Interviewer: A helical tyrosine on our target, an RNA-binding protein from Bacteroidaceae, touches both chains of the starting antibody Fv.

The target is: MELSVKDRLYLPTFLPARGNFKEFNLKKEILRKIAIGDEERKTINLRENAEDKRIEWDVEKEHPLEVEFSADEMAYWKI

The starting design is: VH: EVKLLESGGGLVQPGGSLKLSCAASGFTFNNFLMNWVRQAPGKGLEWIGEIAPGDGTTNYTPSLKDKFIISRDNAKNTLYLQMIKVRSEDTALYYCVRGSLFRYGGLSWGQGTLVTVSA VL: QAVVTQESALTTSPGETVTLTCRSSTGAITDGLYLNWVQEKPDHLFTGLIGGISNRMPGVPARFSGSLIGDKAALTITGAQTEDEAIYFCALEYNLRLVFGGGTKLTVL

Co-folded model of the target and the binder:
Amino acid sequence: MELSVKDRLYLPTFLPARGNFKEFNLKKEILRKIAIGDEERKTINLRENAEDKRIEWDVEKEHPLEVEFSADEMAYWKI
Amino acid sequence: EVKLLESGGGLVQPGGSLKLSCAASGFTFNNFLMNWVRQAPGKGLEWIGEIAPGDGTTNYTPSLKDKFIISRDNAKNTLYLQMIKVRSEDTALYYCVRGSLFRYGGLSWGQGTLVTVSA
Amino acid sequence: QAVVTQESALTTSPGETVTLTCRSSTGAITDGLYLNWVQEKPDHLFTGLIGGISNRMPGVPARFSGSLIGDKAALTITGAQTEDEAIYFCALEYNLRLVFGGGTKLTVL
Repeated sequence: MELSVKDRLYLPTFLPARGNFKEFNLKKEILRKIAIGDEERKTINLRENAEDKRIEWDVEKEHPLEVEFSADEMAYWKI
Repeated sequence: EVKLLESGGGLVQPGGSLKLSCAASGFTFNNFLMNWVRQAPGKGLEWIGEIAPGDGTTNYTPSLKDKFIISRDNAKNTLYLQMIKVRSEDTALYYCVRGSLFRYGGLSWGQGTLVTVSA
Repeated sequence: QAVVTQESALTTSPGETVTLTCRSSTGAITDGLYLNWVQEKPDHLFTGLIGGISNRMPGVPARFSGSLIGDKAALTITGAQTEDEAIYFCALEYNLRLVFGGGTKLTVL
């Protein structure tokens, strides 16, 4: 599936805070797959606005992330 | 089918307050970003803000952030807009809009509720 | 911030193909962006048509299609119908804000 920078910023807020050992490992793997790395952060100029503390980036410079989630990860997420 | 029904609109005096509601059905409310959008008479569309389903993170149009409070009750499948110290320029149709986590999902709209600010 | 620009008005006839465009002040609209098309009919009835530049929403007639043309997003109506007379908005997500164009009034005569 394709994920935007917006998707990857919001996805962690959808994941349960608590879970069993299997669910914890699924959560960790999802978060690892969607993380915005240091090189990407620089390319899109991901930053916090000094006045209002909102997250901003150069939206025209982002590219979709192609990512695959396992069947278990998809079921855990319920998307 | 996605259904969004706004309510709570009406006549309010300048400086007053009003709380709008949006009853949602036909989808898993807890999985969706929700938005408020307004259209003043003879004007275009203005995005007010959004609220995330999980931790309830909100984002607003910067000029509007002190005028509105967006909240949601996931147990009741309901989105809210609290309007604070309304002015005549806040007269508009107010729409509940379901956004999507993924860019493909598009926008699903309610029918709107009219707020009239008149002295 | 981003300003989204659309044609103010277009006129077409039943059966014709018409293309509406949407441009961003921040640069080219690329295939990874949240760009949506929305139809407004009387009395202020809004219906989502397209999500993610090209994805037709459930129940939207196949004559509606979304694409990129150069730097702009485009909504194409192939074989316009009289009931397609409406105002069409594009909406771009930029920096976690939803930015609407001014809308295009489509007249079908």

Designer: Numbering runs sequentially along each chain. All structures and binding outcomes here are computed predictions, not laboratory measurements.

Interviewer: We begin with heavy A to R at position 52, heavy L to W at 101 and light G to F at 32. Heavy A52 contacts target Y10, heavy L101 meets L11 and F14, and light G32 grazes S4 and P64. Is binding less tight?

Designer: Yes, by prediction, and no reliable pose emerges. All three side chains grow, so crowding is plausible.

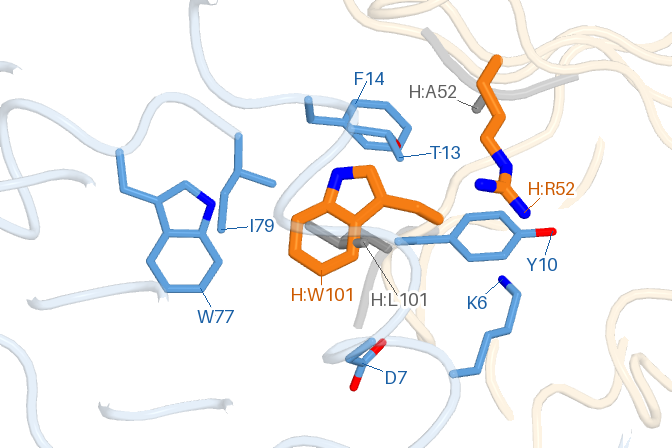
Heavy L101W and A52R near target Y10 and F14, with old side chains gray, new ones orange and target residues blue. Each close-up shows one of several predicted models, with close polar atoms joined by dashes; the text goes by what most predictions agree on, which may be fewer bonds.

Interviewer: Could light T to W at position 26 and Y to F at 94 weaken the interaction? T26 brushes target E60, while Y94 hydrogen-bonds to it and contacts V59.

Designer: Yes, they likely weaken it, and the pose is uncertain. Phenylalanine lacks the hydroxyl for E60, though the bulky tryptophan may also matter.

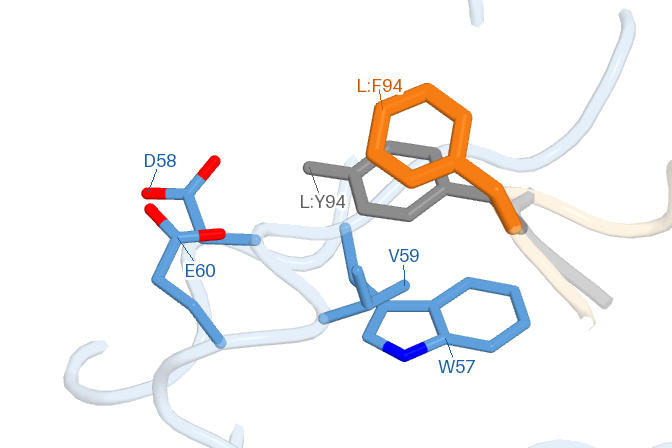
Light Y94F beside target V59 and E60.

Interviewer: Should we avoid light Y to F at position 34 with Y to V at 94? Y34 touches target S4 and K6 and hydrogen-bonds to D7; Y94 holds V59 and E60.

Designer: Yes, predicted binding drops, with no dependable pose. Removing two hydroxyls probably costs both bonds to acidic partners.

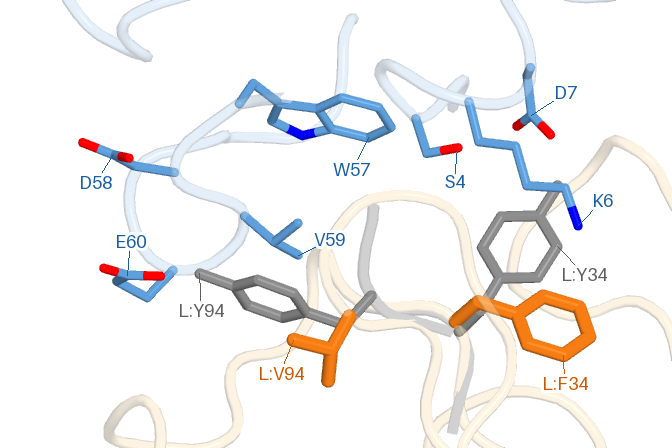
Light Y34F and Y94V, laid onto the earlier pose, near target D7, V59 and E60.

Interviewer: Does light D to Y at position 31 with E to R at 93 improve recognition? D31 skims target P64; E93 forms a salt bridge with K6.

Designer: No, modelled recognition worsens, and the placement is unclear. Arginine would face a like charge in K6, my main suspect.

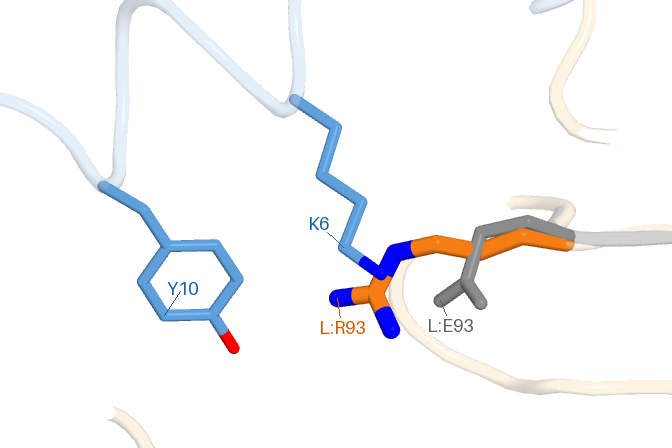
Light E93R, laid onto the earlier pose, near target K6 and Y10.

Interviewer: Rate heavy P to L at position 53, heavy G to E at 54 and light G to K at 32. Heavy P53 contacts target F14, heavy G54 grazes T13, and light G32 grazes S4 and P64.

Designer: Neutral, most likely. Heavy L53 meets T13 and F14, heavy E54 finds no lasting partner, and light K32 hydrogen-bonds to H63. Gains and losses may cancel, so the start remains the working design.

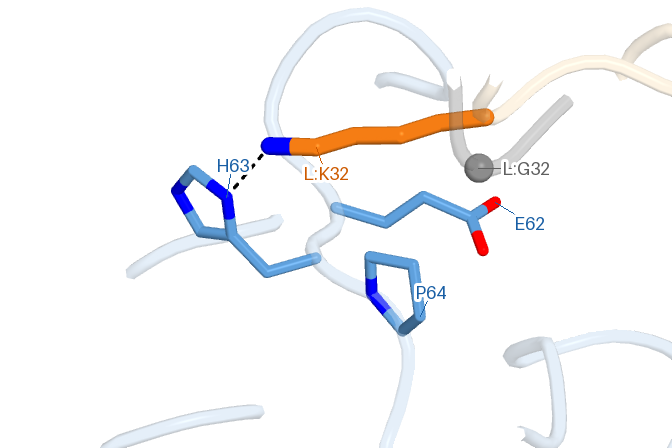
Light G32K beside target H63 and P64.

Interviewer: Take heavy A to P at position 52 and light E to D at 93, which contact target Y10 and K6 respectively. Weaker or stronger?

Designer: Far stronger, by prediction, so this becomes the working design. Both contacts persist, heavy L101 gains Y10, and heavy F102 gains W77. Proline may stiffen its loop and the shorter acid may seat K6 better, but their contributions can't be separated.

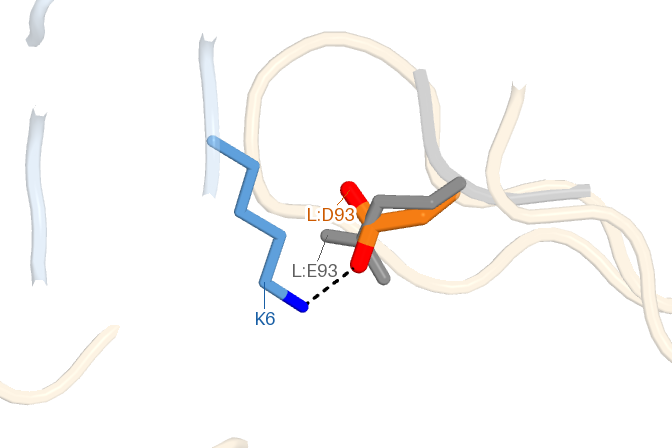
Light E93D beside target K6.

Interviewer: Next come heavy F to Y at position 32, light L to R at 33 and light N to S at 95. Heavy F32 brushes target F14, light L33 contacts V59 and E62, and light N95 touches E56 and bonds to W57's backbone. Is the target held less tightly?

Designer: No, more tightly in the prediction, and all three carry forward. Heavy Y32 still only brushes F14. Light R33 hydrogen-bonds to V59's backbone, while light S95 keeps the W57 bond and adds one from its backbone to R54. Those additions may explain the gain.

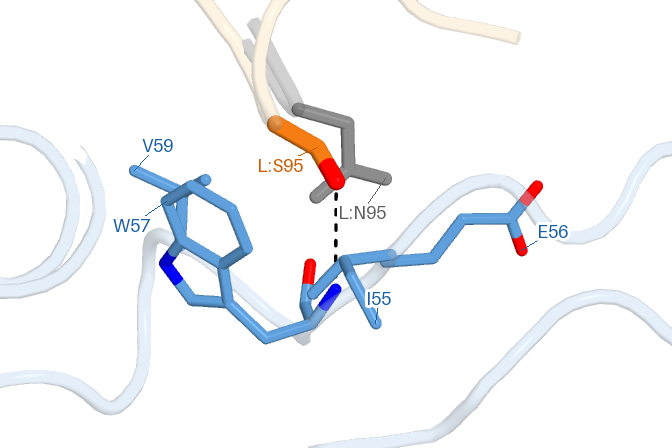
Light N95S near target E56 and W57.

Interviewer: Could heavy R to K at position 103, light T to S at 30 and light S to N at 95 weaken things? Heavy R103 pairs with target E2, light T30 has no regular partner, and light S95 bonds to R54 and W57.

Designer: Yes, they likely do. The salt bridge and both bonds survive, but light N95 leans on E56 and V59, and light Y94 loses a bond to V59's backbone. Asparagine may displace its neighbour, though that is tentative.

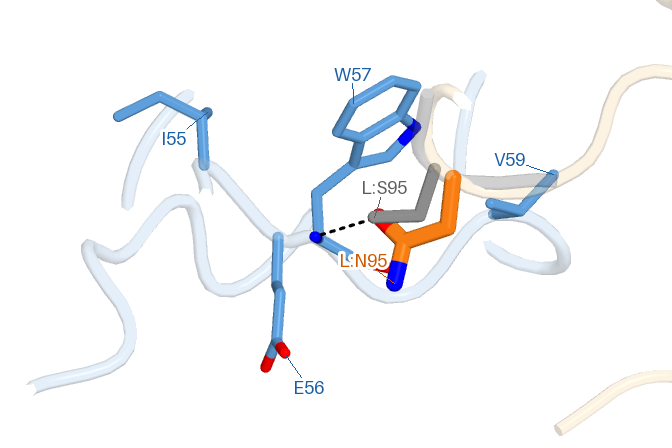
Light S95N near target E56, W57 and V59.

Interviewer: Should we avoid heavy P to E at position 53 with light S to L at 95? The proline rests on target F14; the serine bonds to R54 and W57.

Designer: Yes, predicted binding drops sharply, leaving no trustworthy pose. A charge probably suits F14's ring poorly, and leucine offers no side-chain hydrogen bond.

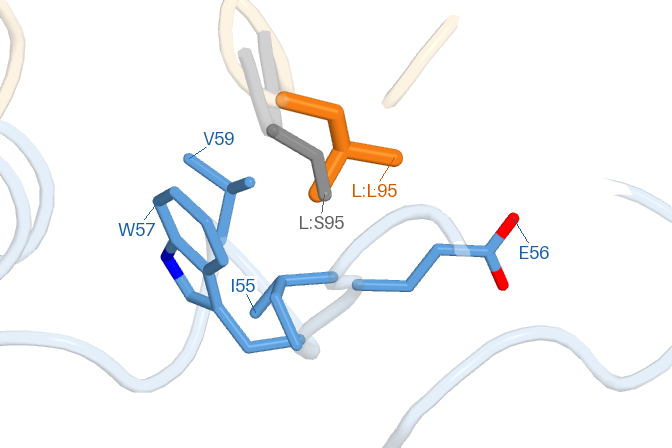
Light S95L near target E56 and W57.

Interviewer: Does heavy Y to L at position 32, with light Y to R at 94 and S to M at 95, improve recognition? Heavy Y32 skims target F14, light Y94 holds V59 and E60, and light S95 holds R54 and W57.

Designer: No, computed recognition is far worse, and the pose is unresolved. Replacing both light residues may undo the hydrogen bonding along that stretch.

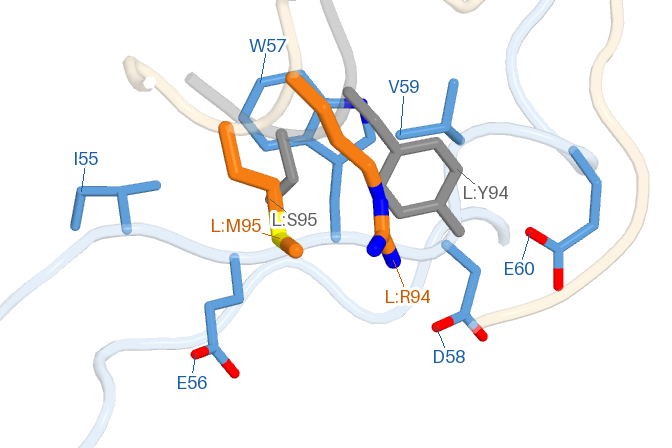
Light S95M and Y94R near target W57, V59 and E60.

Interviewer: Rate three heavy mutations: G to N at position 54, G to E at 99 and R to K at 103. G54 shares a backbone hydrogen bond with target T13, G99 has no stable contact, and R103 pairs with E2.

Designer: Beneficial, most likely, and all join the working design. Heavy N54 adds a side-chain bond to T13's backbone, heavy E99 forms another salt bridge with K6, and heavy F102's backbone bonds to D7. These seem to outweigh heavy K103 letting go of E2.

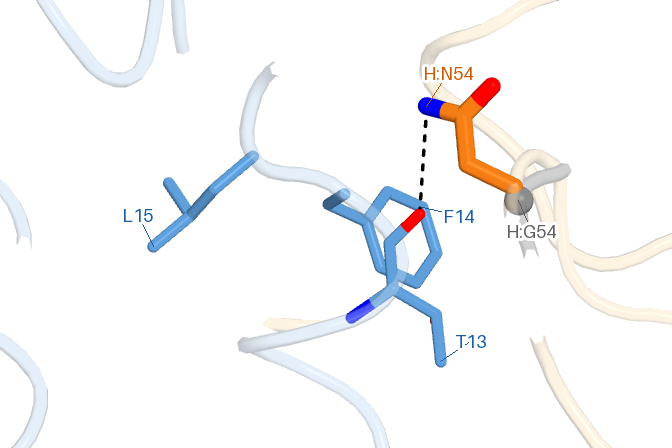
Heavy G54N beside target T13 and F14.

Interviewer: Now heavy N to Y at position 59, light R to D at 33 and light L to I at 96. Heavy N59 hydrogen-bonds to target Y10, light R33 contacts V59, and light L96 meets Y10 and W57. Weaker or stronger?

Designer: Much weaker, most likely. Heavy Y59 trades Y10 for R54 and I55, light D33 hardly reaches V59, and light I96 keeps both partners. Losing the Y10 bond may hurt, as may placing an acid near target E60 and E62.

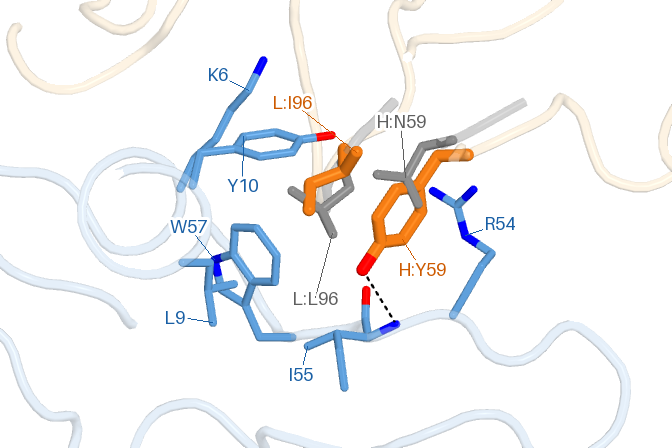
Light L96I and heavy N59Y near target Y10, R54 and W57.

Interviewer: Is binding less tight after heavy N to S at position 31 and light R to H at 33? The asparagine grazes target F14 and K78; the arginine contacts V59.

Designer: No, it is predicted to be about equal, so the working design stays. Heavy S31 remains peripheral, and light H33 touches V59 and bonds to its backbone, apparently substituting adequately.

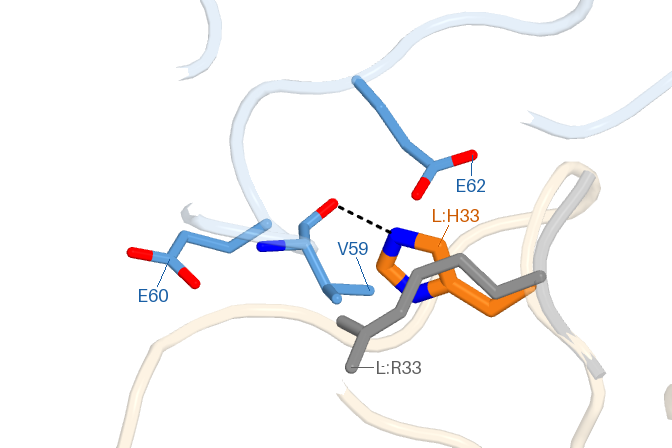
Light R33H near target V59, E60 and E62.

Interviewer: Could heavy L to I at position 33, heavy P to T at 53 and light L to I at 96 weaken the interaction? Heavy L33 contacts target Y10, heavy P53 contacts F14, and light L96 meets Y10 and W57.

Designer: Yes, likely by a lot. Each keeps those partners, so direct contacts explain little. Heavy P52 and N54 both lose contacts with T13, hinting that branching near the backbone shifts the fit.

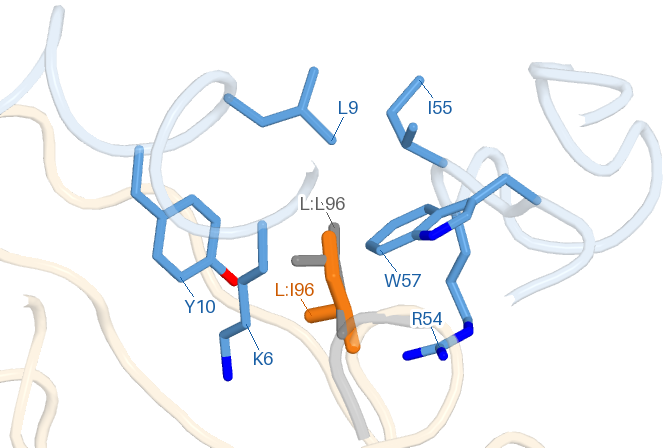
Light L96I near target Y10 and W57.

Interviewer: Should we avoid heavy L to E at position 33 with light T to Y at 26? The leucine lies against target Y10; the threonine brushes E60.

Designer: Yes, predicted binding drops steeply. Light Y26 still only brushes E60. Heavy E33 touches Y10 and pairs with K6, but heavy E50 loses its K6 bridge, and heavy E50 and P52 stop packing against Y10. The extra acid seems to compete with an existing one.

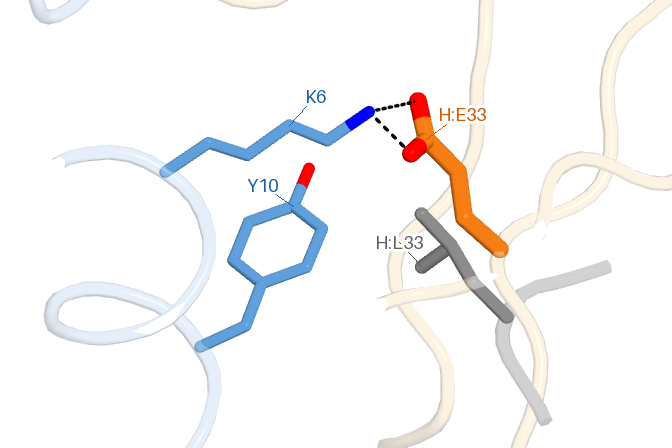
Heavy L33E beside target K6 and Y10.

Interviewer: Which design comes out best?

Designer: The one combining steps six, seven and eleven, with a confidently modelled interface and far better predicted binding than the start.

Its sequence is: VH: EVKLLESGGGLVQPGGSLKLSCAASGFTFNNYLMNWVRQAPGKGLEWIGEIPPNDGTTNYTPSLKDKFIISRDNAKNTLYLQMIKVRSEDTALYYCVRESLFKYGGLSWGQGTLVTVSA VL: QAVVTQESALTTSPGETVTLTCRSSTGAITDGRYLNWVQEKPDHLFTGLIGGISNRMPGVPARFSGSLIGDKAALTITGAQTEDEAIYFCALDYSLRLVFGGGTKLTVL

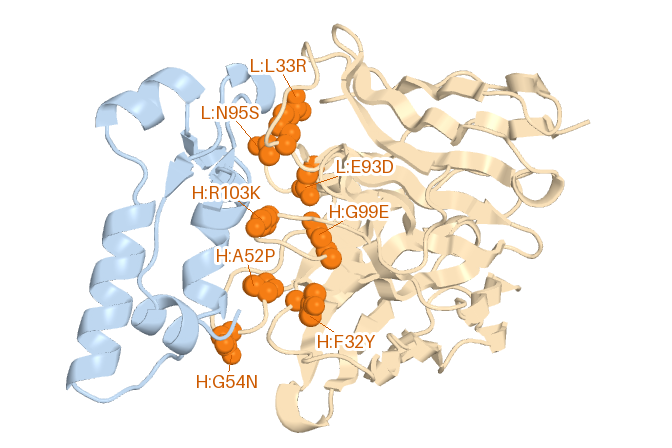
The final complex, target pale blue and binder pale orange, with side chains that differ from the start as orange spheres.

Interviewer: What does this target want from a binder?

Designer: The predictions favor acids around target K6, at heavy E50, heavy E99 and light D93. Around target Y10 and F14 they favor nonpolar packing from heavy L33, P52, P53, L101 and F102 and light L96, plus heavy N59's bond to Y10. They also favor tyrosines at light 34 and 94 for target D7 and E60, and small polar residues at heavy 54 and light 95 for the target's backbone.

Because mutations come in groups, the warnings are inferences. The predictions disfavor a positive charge facing K6, acids at heavy 33 or 53 or light 33, bulk at heavy 52, isoleucine at light 96, and long hydrophobic side chains at light 95.